The target was a CsbD family protein from Paracoccus, possibly a single domain of it: MEWDRVAKNWLKLREDIQDKWSELSDEEIDIVAGNRERLAGKLQEKYGWTREHAEGEVDRFLRMGGTHGPGGGPDD

The starting binder was a nanobody, numbered sequentially along its chain: QVQLVESGGGLVQAGGSLRLSCAASGRTFSIKSMAWFRQAPGKEREFVAAVNRRGRTNYADSVKGRFTISRDNAKNTVFLQMNSLKPEDTAVYYCAASRFLGLSDDDDFYDYWGQGTQVTVSS

A model of the two together, with the target as the first chain:
Amino acid sequence: MEWDRVAKNWLKLREDIQDKWSELSDEEIDIVAGNRERLAGKLQEKYGWTREHAEGEVDRFLRMGGTHGPGGGPDD
Amino acid sequence: QVQLVESGGGLVQAGGSLRLSCAASGRTFSIKSMAWFRQAPGKEREFVAAVNRRGRTNYADSVKGRFTISRDNAKNTVFLQMNSLKPEDTAVYYCAASRFLGLSDDDDFYDYWGQGTQVTVSS
Repeated sequence: MEWDRVAKNWLKLREDIQDKWSELSDEEIDIVAGNRERLAGKLQEKYGWTREHAEGEVDRFLRMGGTHGPGGGPDD
Repeated sequence: QVQLVESGGGLVQAGGSLRLSCAASGRTFSIKSMAWFRQAPGKEREFVAAVNRRGRTNYADSVKGRFTISRDNAKNTVFLQMNSLKPEDTAVYYCAASRFLGLSDDDDFYDYWGQGTQVTVSS
């Protein structure tokens, strides 16, 4: 659900993506094209992260627009 | 949490102008973009305009050149200046806000919504 919102708006989120992950170029963002798996893979490549860490970064990005909980809680 | 309150709606003759305001309160530091949507009776809610913290704007084709969205320097209030109003602009106008800079025309992109203000344009 939340990824579907991000994918639908991919081109409009370029600034949000580069603010979060400054190592991603415009071209790399275009190649990802709203595909969650390609994003995680590109983050691994650019930052030297494990897949698990890259996926955690993607999860955090998704929560920024839906964060409602107290400090330290990601939901809501 | 964020609360949004619209004001400035009312009745106006065709060709006239109105200025809508939307005041945000609560955890407003998390808001990166704000938008106006509108809904006429029996129709789906539609995008009007959006602005982000960096001053970028997006407008629906139907309002380009007539409406201007802006923010105040405190960045807690957005405005919609509506000029050359037409009867087709009659609707309830809703303020919306997002944690992203993106200027989406999709209403499910926005996390926070006001209760709306009525704008009526008479012929």

All structures, and all judgments of whether binding rose or fell, were computed rather than measured.

The binder was changed by Phe100→Leu/Ser104→Arg, both in CDR3. Phe100 had rested against target Leu13, Asp16, Phe61 and Gly65, and Ser104 had hydrogen-bonded to target Asn9. What followed was a large predicted impairment of binding relative to the starting design, which was retained. No reliable pose emerged. A smaller side chain on a partly hydrophobic patch and a positive charge near target Lys12 were both plausible causes.

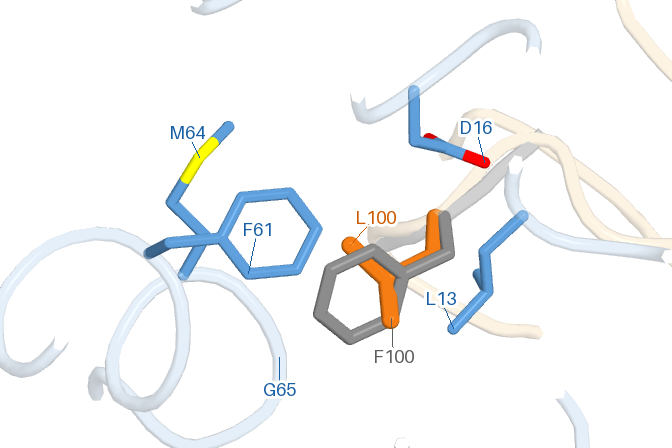
Phe100→Leu is overlaid on the earlier pose near target Leu13, Asp16, Phe61, Met64 and Gly65, with the old side chain gray, the new one orange and target residues blue. Throughout, dashed lines are the polar contacts of just the one model drawn; the text counts only contacts that most of the models share.

The Gly102→Lys/Phe109→Leu mutant altered a backbone hydrogen-bonding partner of target Asp16 and a ring lying against target Asn9 and Leu13. It looked like a step backward in predicted binding and was set aside. Both positions kept those contacts, but Lys102 also pressed against target Lys12, which lost its salt bridge to binder Asp105. Binder Ser104 lost its hydrogen bond, and binder Arg99 approached target Arg5. Like-charge repulsion may have contributed, although the substitutions were not separated.

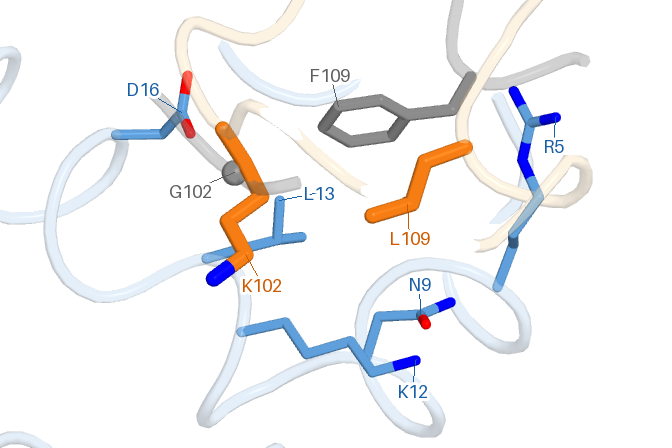
Gly102→Lys/Phe109→Leu is shown with target Arg5, Asn9, Lys12, Leu13 and Asp16.

Phe100→Glu was examined alone, replacing the ring that contacted target Leu13, Asp16, Phe61 and Gly65. Predicted binding was greatly diminished, and the starting design stood. The complex could not be modelled with confidence. A carboxylate probably suited neither the hydrophobic side chains nor the negative charge of Asp16.

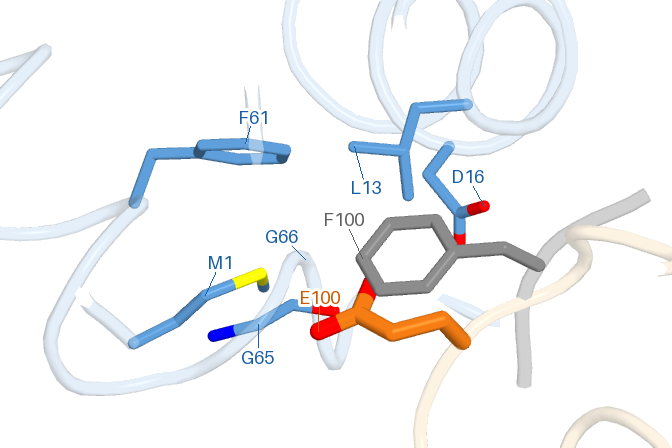
Phe100→Glu is shown with target Met1, Leu13, Asp16, Phe61, Gly65 and Gly66.

The binder was next given Arg56→Ser/Ser104→Ile. Arg56, in CDR2, had formed a salt bridge with target Glu15, and Ser104 a hydrogen bond with target Asn9. The predicted result was enhanced binding, making this the best design so far. Ser56 had no persistent target contact, whereas Ile104 lay against Asn9, Lys12 and Leu13 of the target helix, and binder Phe109 gained contact with target Arg5. Burial of Leu13 and the aliphatic stem of Lys12 may have outweighed the lost polar interactions.

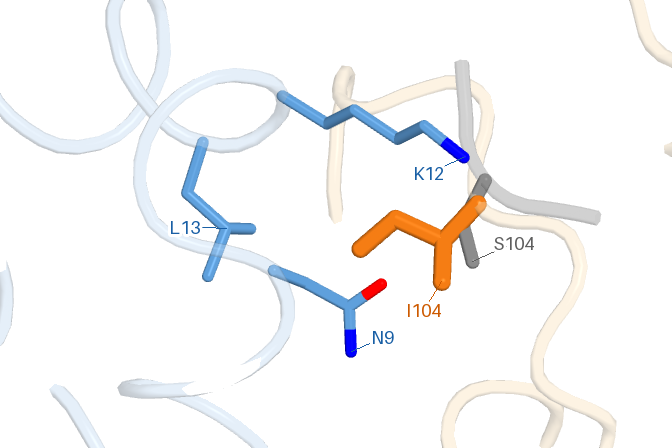
Ser104→Ile is shown with target Asn9, Lys12 and Leu13.

In this background, the Arg54→Val/Arg99→Lys mutant removed CDR2 salt bridges to target Glu15 and Asp19 and a CDR3 hydrogen bond to the backbone of target Arg63. It appeared to be a setback for predicted binding and was not kept. The pose shifted, Val54 made no steady contact, and Lys99 only grazed target Asp16, Met64 and Gly65. A new contact between binder Phe100 and target Met64 apparently did not compensate for the lost arginine interactions.

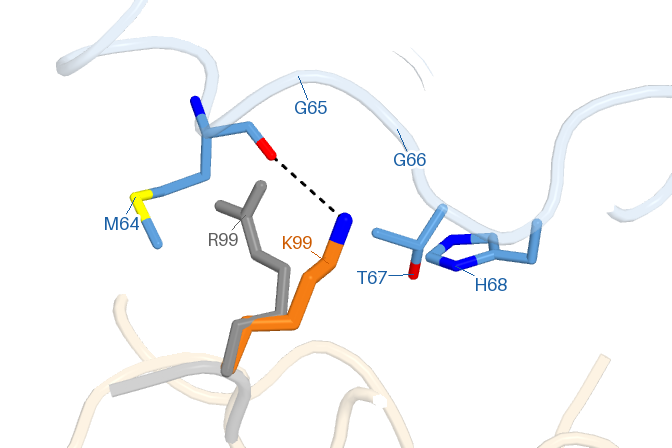
Arg99→Lys is shown in the mutant's pose with target Met64 through His68.

Arg54→Phe/Arg99→Gly was tested at the same positions, again replacing the partners of target Glu15, Asp19 and Arg63. Computed binding was diminished, and the mutant was dropped. In a shifted pose, Phe54 found no stable partner and Gly99 scarcely reached the target, although binder Phe100 met target Met64 and binder Asp111 met target Gly66. Both double mutants had removed a positive charge facing acidic residues, a possible shared cause that could not be separated from the loss of Arg99.

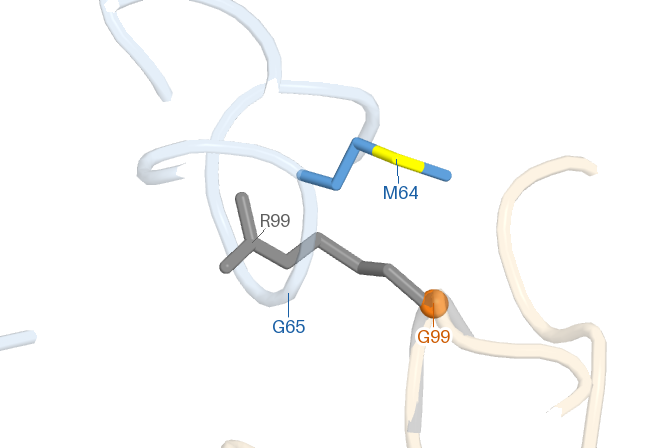
Arg99→Gly is shown in the mutant's pose with target Met64 and Gly65.

The binder was altered by Leu103→Ala, at a CDR3 residue that only brushed target Lys12. Impaired binding was predicted, so leucine was retained. Ala103 was equally peripheral, but the pose moved: binder Asp106 gained contact with target Arg5, while binder Arg99 lost its hydrogen bond to target Arg63. Direct contacts at position 103 did not explain the result, and the leucine may instead have supported the loop's shape.

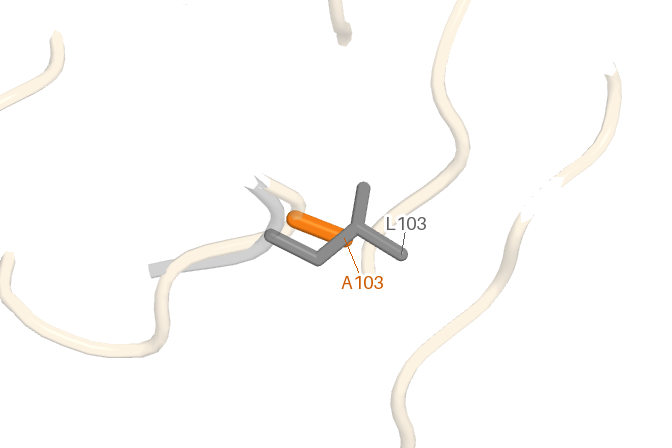
Leu103→Ala is shown in the mutant's pose, with no target residue near enough to be drawn.

The single mutant Phe100→Leu replaced a ring that now touched target Met1, Leu13, Asp16, Phe61 and Gly65. It looked like a loss in modelled binding and was discarded. In a displaced pose, Leu100 contacted Met1, Asp16 and Met64 but no longer Leu13, Phe61 or Gly65. Together with the glutamate result, this suggested that the site needed the breadth of the ring as well as its hydrophobicity.

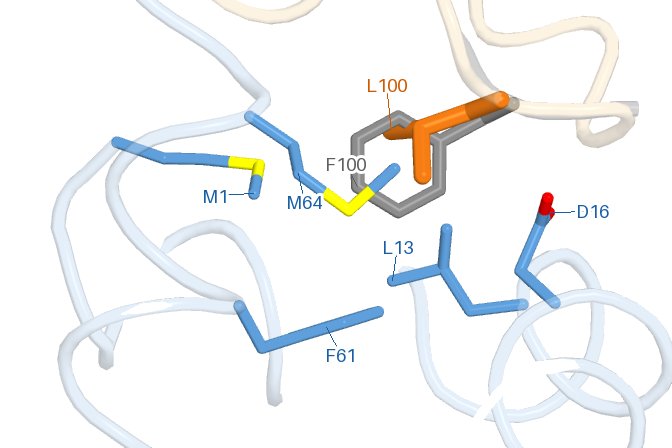
Phe100→Leu is shown in the mutant's pose with target Met1, Leu13, Asp16, Phe61 and Met64.

Leu103→Gln/Ile104→Asp was examined next. Leu103 had made marginal contact with target Lys12, and Ile104 had covered target Asn9, Lys12 and Leu13. Predicted binding was sharply reduced, and neither substitution was adopted. No dependable pose was obtained. Although aspartate might have paired with Lys12, making both neighbors polar probably sacrificed hydrophobic packing, loop support or both.

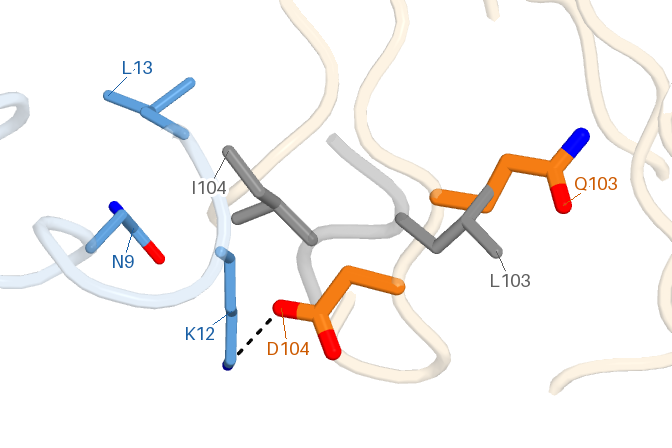
Leu103→Gln/Ile104→Asp is shown with target Asn9, Lys12 and Leu13.

The binder was changed by Asp111→Gln/Tyr112→Trp, at the end of CDR3, where neither residue had held a steady target contact. What followed was a predicted enhancement, and the mutant became the best design so far. The pose shifted, Gln111 hydrogen-bonded to the backbone of target Met64, and Trp112 lightly touched target Gly72. Binder Phe100, Asp106 and Asp108 gained contacts with target Met64, Arg5 and Met1, respectively, while binder Arg99 lost its bond to target Arg63. The pair seemed to extend the interface toward the target's glycine-rich tail.

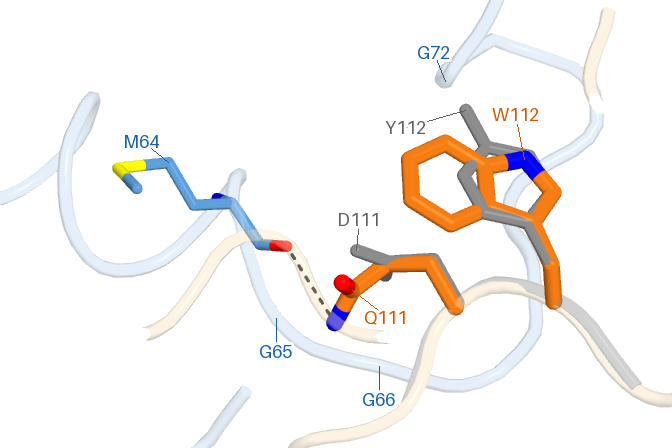
Asp111→Gln/Tyr112→Trp is shown in the mutant's pose with target Met64, Gly65, Gly66 and Gly72.

The Leu101→Lys mutant altered a CDR3 residue that lay against target Glu15 and hydrogen-bonded through its backbone to target Asp16. It looked like an improvement in predicted binding and was carried forward. Lys101 preserved the backbone bond and formed a salt bridge with target Asp19, which binder Arg54 relinquished. A flexible, positively charged side chain probably matched this acidic stretch of helix better than leucine did.

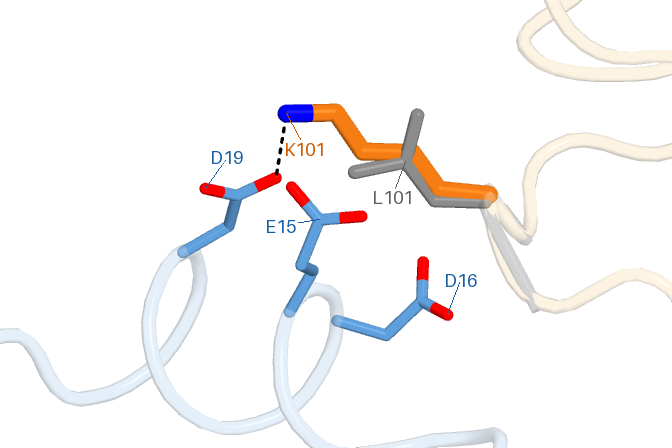
Leu101→Lys is shown with target Glu15, Asp16 and Asp19.

Phe109→Tyr was then examined, adding a hydroxyl to the ring seated against target Met1, Arg5, Asn9 and Leu13. Computed binding was greatly diminished, and phenylalanine stayed. Tyr109 retained all of these contacts and added hydrogen bonds to the backbone of target Arg5 and Val6, but binder Gln111 lost its packing and backbone bond with target His68. The local contacts did not account for so large a loss. Burying the hydroxyl against a helix may have been costly despite the new bonds.

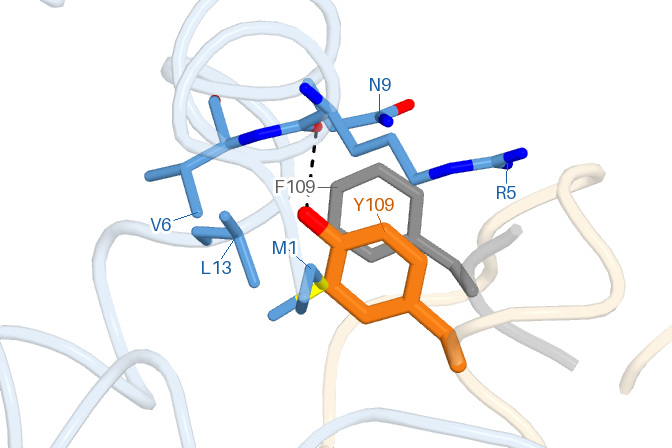
Phe109→Tyr is shown with target Met1, Arg5, Val6, Asn9 and Leu13.

The binder was modified by Ile104→Thr, at the residue covering target Asn9, Lys12 and Leu13. A severe impairment was predicted, and isoleucine was kept. Thr104 reached Asn9 and Lys12 but not Leu13. The pose shifted, and although binder Lys101 gained a salt bridge with target Glu15, binder Phe100 and Gln111 lost contacts with target Met64, and binder Asp108 lost its backbone bond to target Gly66. Serine had also lacked the Leu13 contact, supporting the inference that hydrophobic reach mattered here.

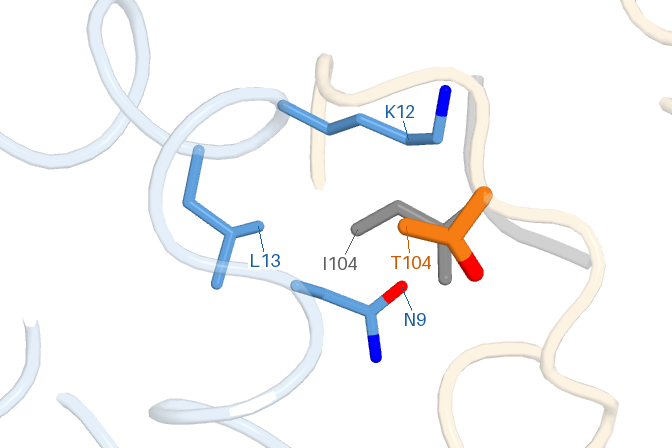
Ile104→Thr is shown with target Asn9, Lys12 and Leu13.

The Gln111→Asp mutant restored the original residue while keeping Trp112. Gln111 had hydrogen-bonded to the backbones of target Met64 and His68 and rested against His68. The reversion looked like a step backward in predicted binding and was not adopted. Asp111 held no steady contact, the pose moved, and binder Asp106 and Asp108 lost their packing with target Arg5 and bond to target Gly66, respectively. Glutamine therefore contributed in its own right, probably because its longer side chain could donate a hydrogen bond to a backbone carbonyl.

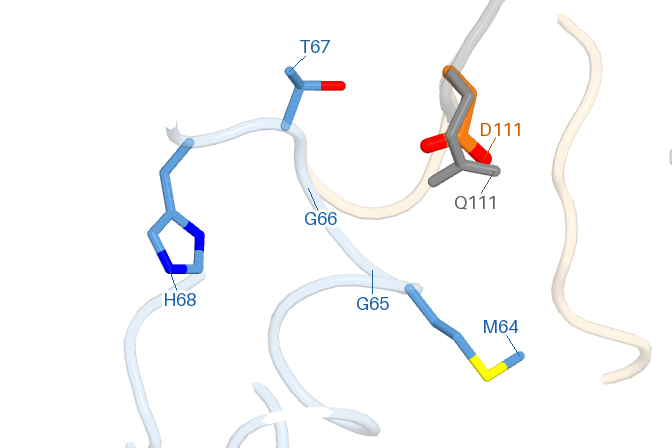
Gln111→Asp is shown with target Met64 through His68.

Arg99→Gly/Phe109→Tyr was tested. Arg99 now lay against target Met64 and Pro74, and Phe109 against target Met1, Arg5, Asn9 and Leu13. Modelled binding was strongly reduced, leaving the best design so far unchanged. Gly99 merely skimmed target Asp16, while Tyr109 again bonded to the backbone of target Arg5 and Val6 but lost Asn9. Binder Arg27 gained a salt bridge with target Asp75. Because Tyr109 alone had caused a large predicted loss, the role of Gly99 remained uncertain.

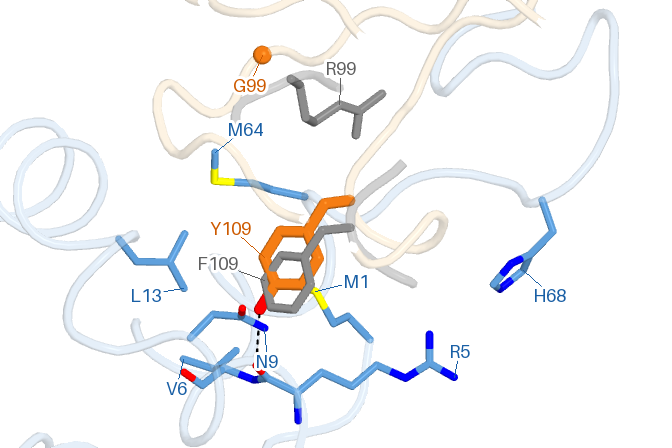
Arg99→Gly/Phe109→Tyr is shown with target Met1, Arg5, Val6, Asn9, Leu13, Met64 and His68.

The binder was changed by Arg27→Ile/Tyr110→Arg. Arg27, in CDR1, had only glancing contact with target Asp76, as did Tyr110, in CDR3, with target Gly66 and Thr67. The predicted consequence was a large impairment, and both original residues were retained. No trustworthy pose was found. Such slight contacts did not explain the outcome, which may have reflected disturbed loop structure within the binder.

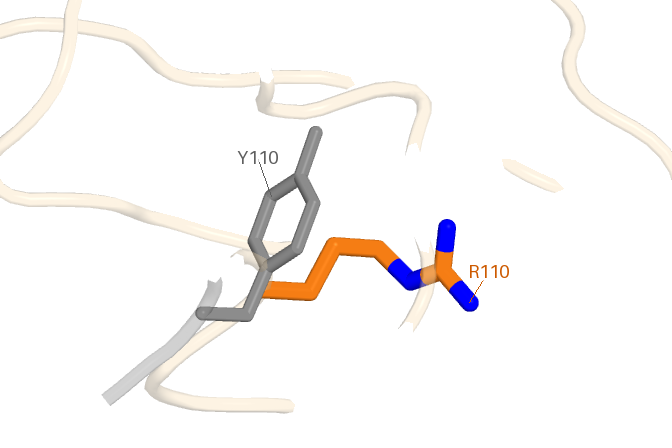
Tyr110→Arg is shown, with no target residue near enough to be drawn.

The Ile104→Thr/Phe109→Tyr mutant altered two residues that shared target Asn9 and Leu13, with Ile104 also touching Lys12 and Phe109 also touching Met1 and Arg5. It looked like a major setback for predicted binding and was set aside. The pose could not be established with confidence. Each substitution had been unfavorable alone, and together they probably left the binder too polar around target Leu13.

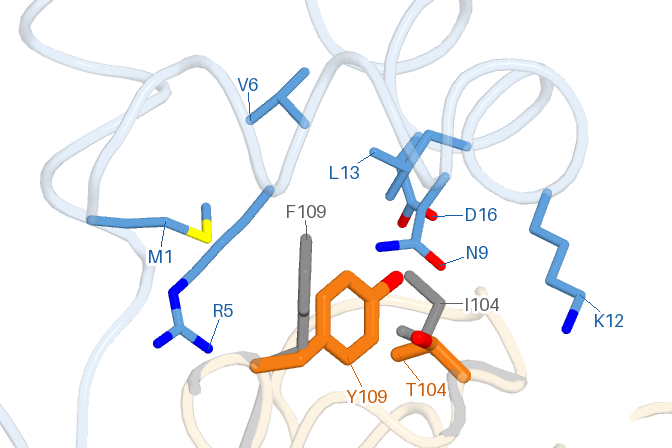
Ile104→Thr/Phe109→Tyr is overlaid on the earlier pose with target Met1, Arg5, Val6, Asn9, Lys12, Leu13 and Asp16.

Ile104→Thr/Asp108→Tyr was examined. Ile104 had covered target Asn9, Lys12 and Leu13, while Asp108 had touched target Met1, formed a salt bridge with Arg5 and made a backbone bond with Gly66. Predicted binding was greatly diminished, and the mutant was dropped. Thr104 again missed Leu13. Tyr108 spread across target Glu2, Arg5, Leu62, Gly65 and Gly66, with hydrogen bonds to the Leu62 and Gly66 backbones, and binder Asp107 took over the Arg5 salt bridge. Binder Gln111 lost its backbone bond to target His68. Thr104 alone could have explained the loss, so the effect of Tyr108 was unresolved.

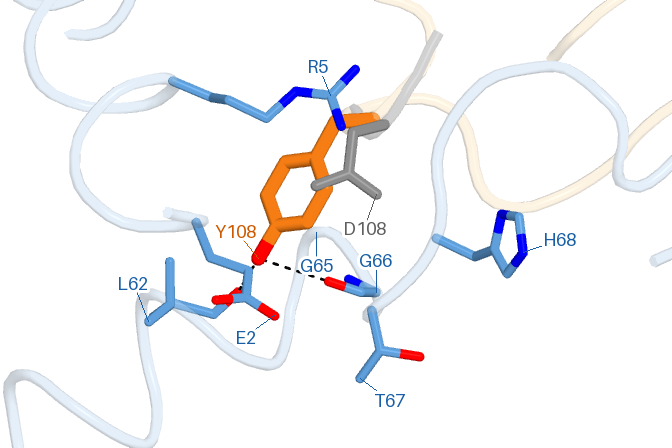
Asp108→Tyr is shown in the mutant's pose with target Glu2, Arg5, Leu62 and Gly65 through His68.

The best design overall carried Arg56→Ser/Leu101→Lys/Ser104→Ile/Asp111→Gln/Tyr112→Trp. Its interface was modelled with confidence, and its predicted binding was far better than that of the starting design.

Its sequence was: QVQLVESGGGLVQAGGSLRLSCAASGRTFSIKSMAWFRQAPGKEREFVAAVNRRGSTNYADSVKGRFTISRDNAKNTVFLQMNSLKPEDTAVYYCAASRFKGLIDDDDFYQWWGQGTQVTVSS

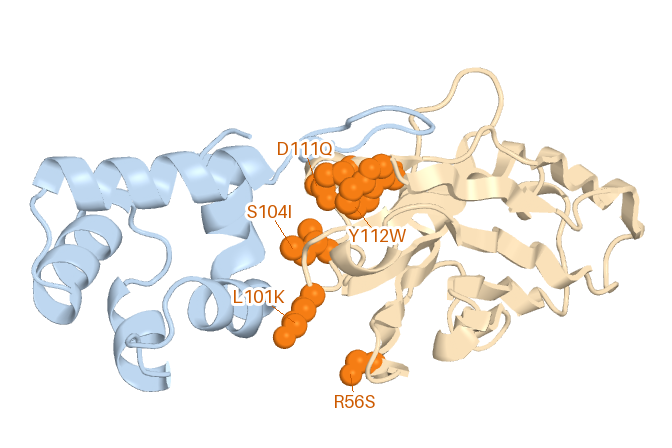
The whole final complex is shown with the target pale blue, the binder pale orange and side chains differing from the start as orange spheres.

Overall, the predictions favored a hydrophobic CDR3 center around target Leu13: phenylalanine at binder position 100, also reaching target Phe61 and Met64, isoleucine at 104, and phenylalanine at 109. Complementary charges flanked this center. Binder Lys101 and Arg54 paired with target Asp19 and Glu15, and binder Asp106 and Asp108 with target Arg5, although only Lys101 among these was tested alone. The backbones of binder Lys101 and Gly102 bonded to target Asp16. Toward the target's tail, the predictions favored a neutral hydrogen-bond donor, Gln111, against Met64 and His68. Binder Arg99 and Trp112 also engaged this region, but their separate contributions were not established.

The predictions disfavored a smaller or acidic side chain at binder position 100, a short polar one at 104, an added hydroxyl at 109 and aspartate at 111. Trimming Leu103 was also unfavorable despite its minimal target contact. Evidence against adding positive charge near target Lys12, or removing Arg54 or Arg99, came only from double mutants. Extra hydrogen bonds did not raise predicted binding when they made the hydrophobic center more polar.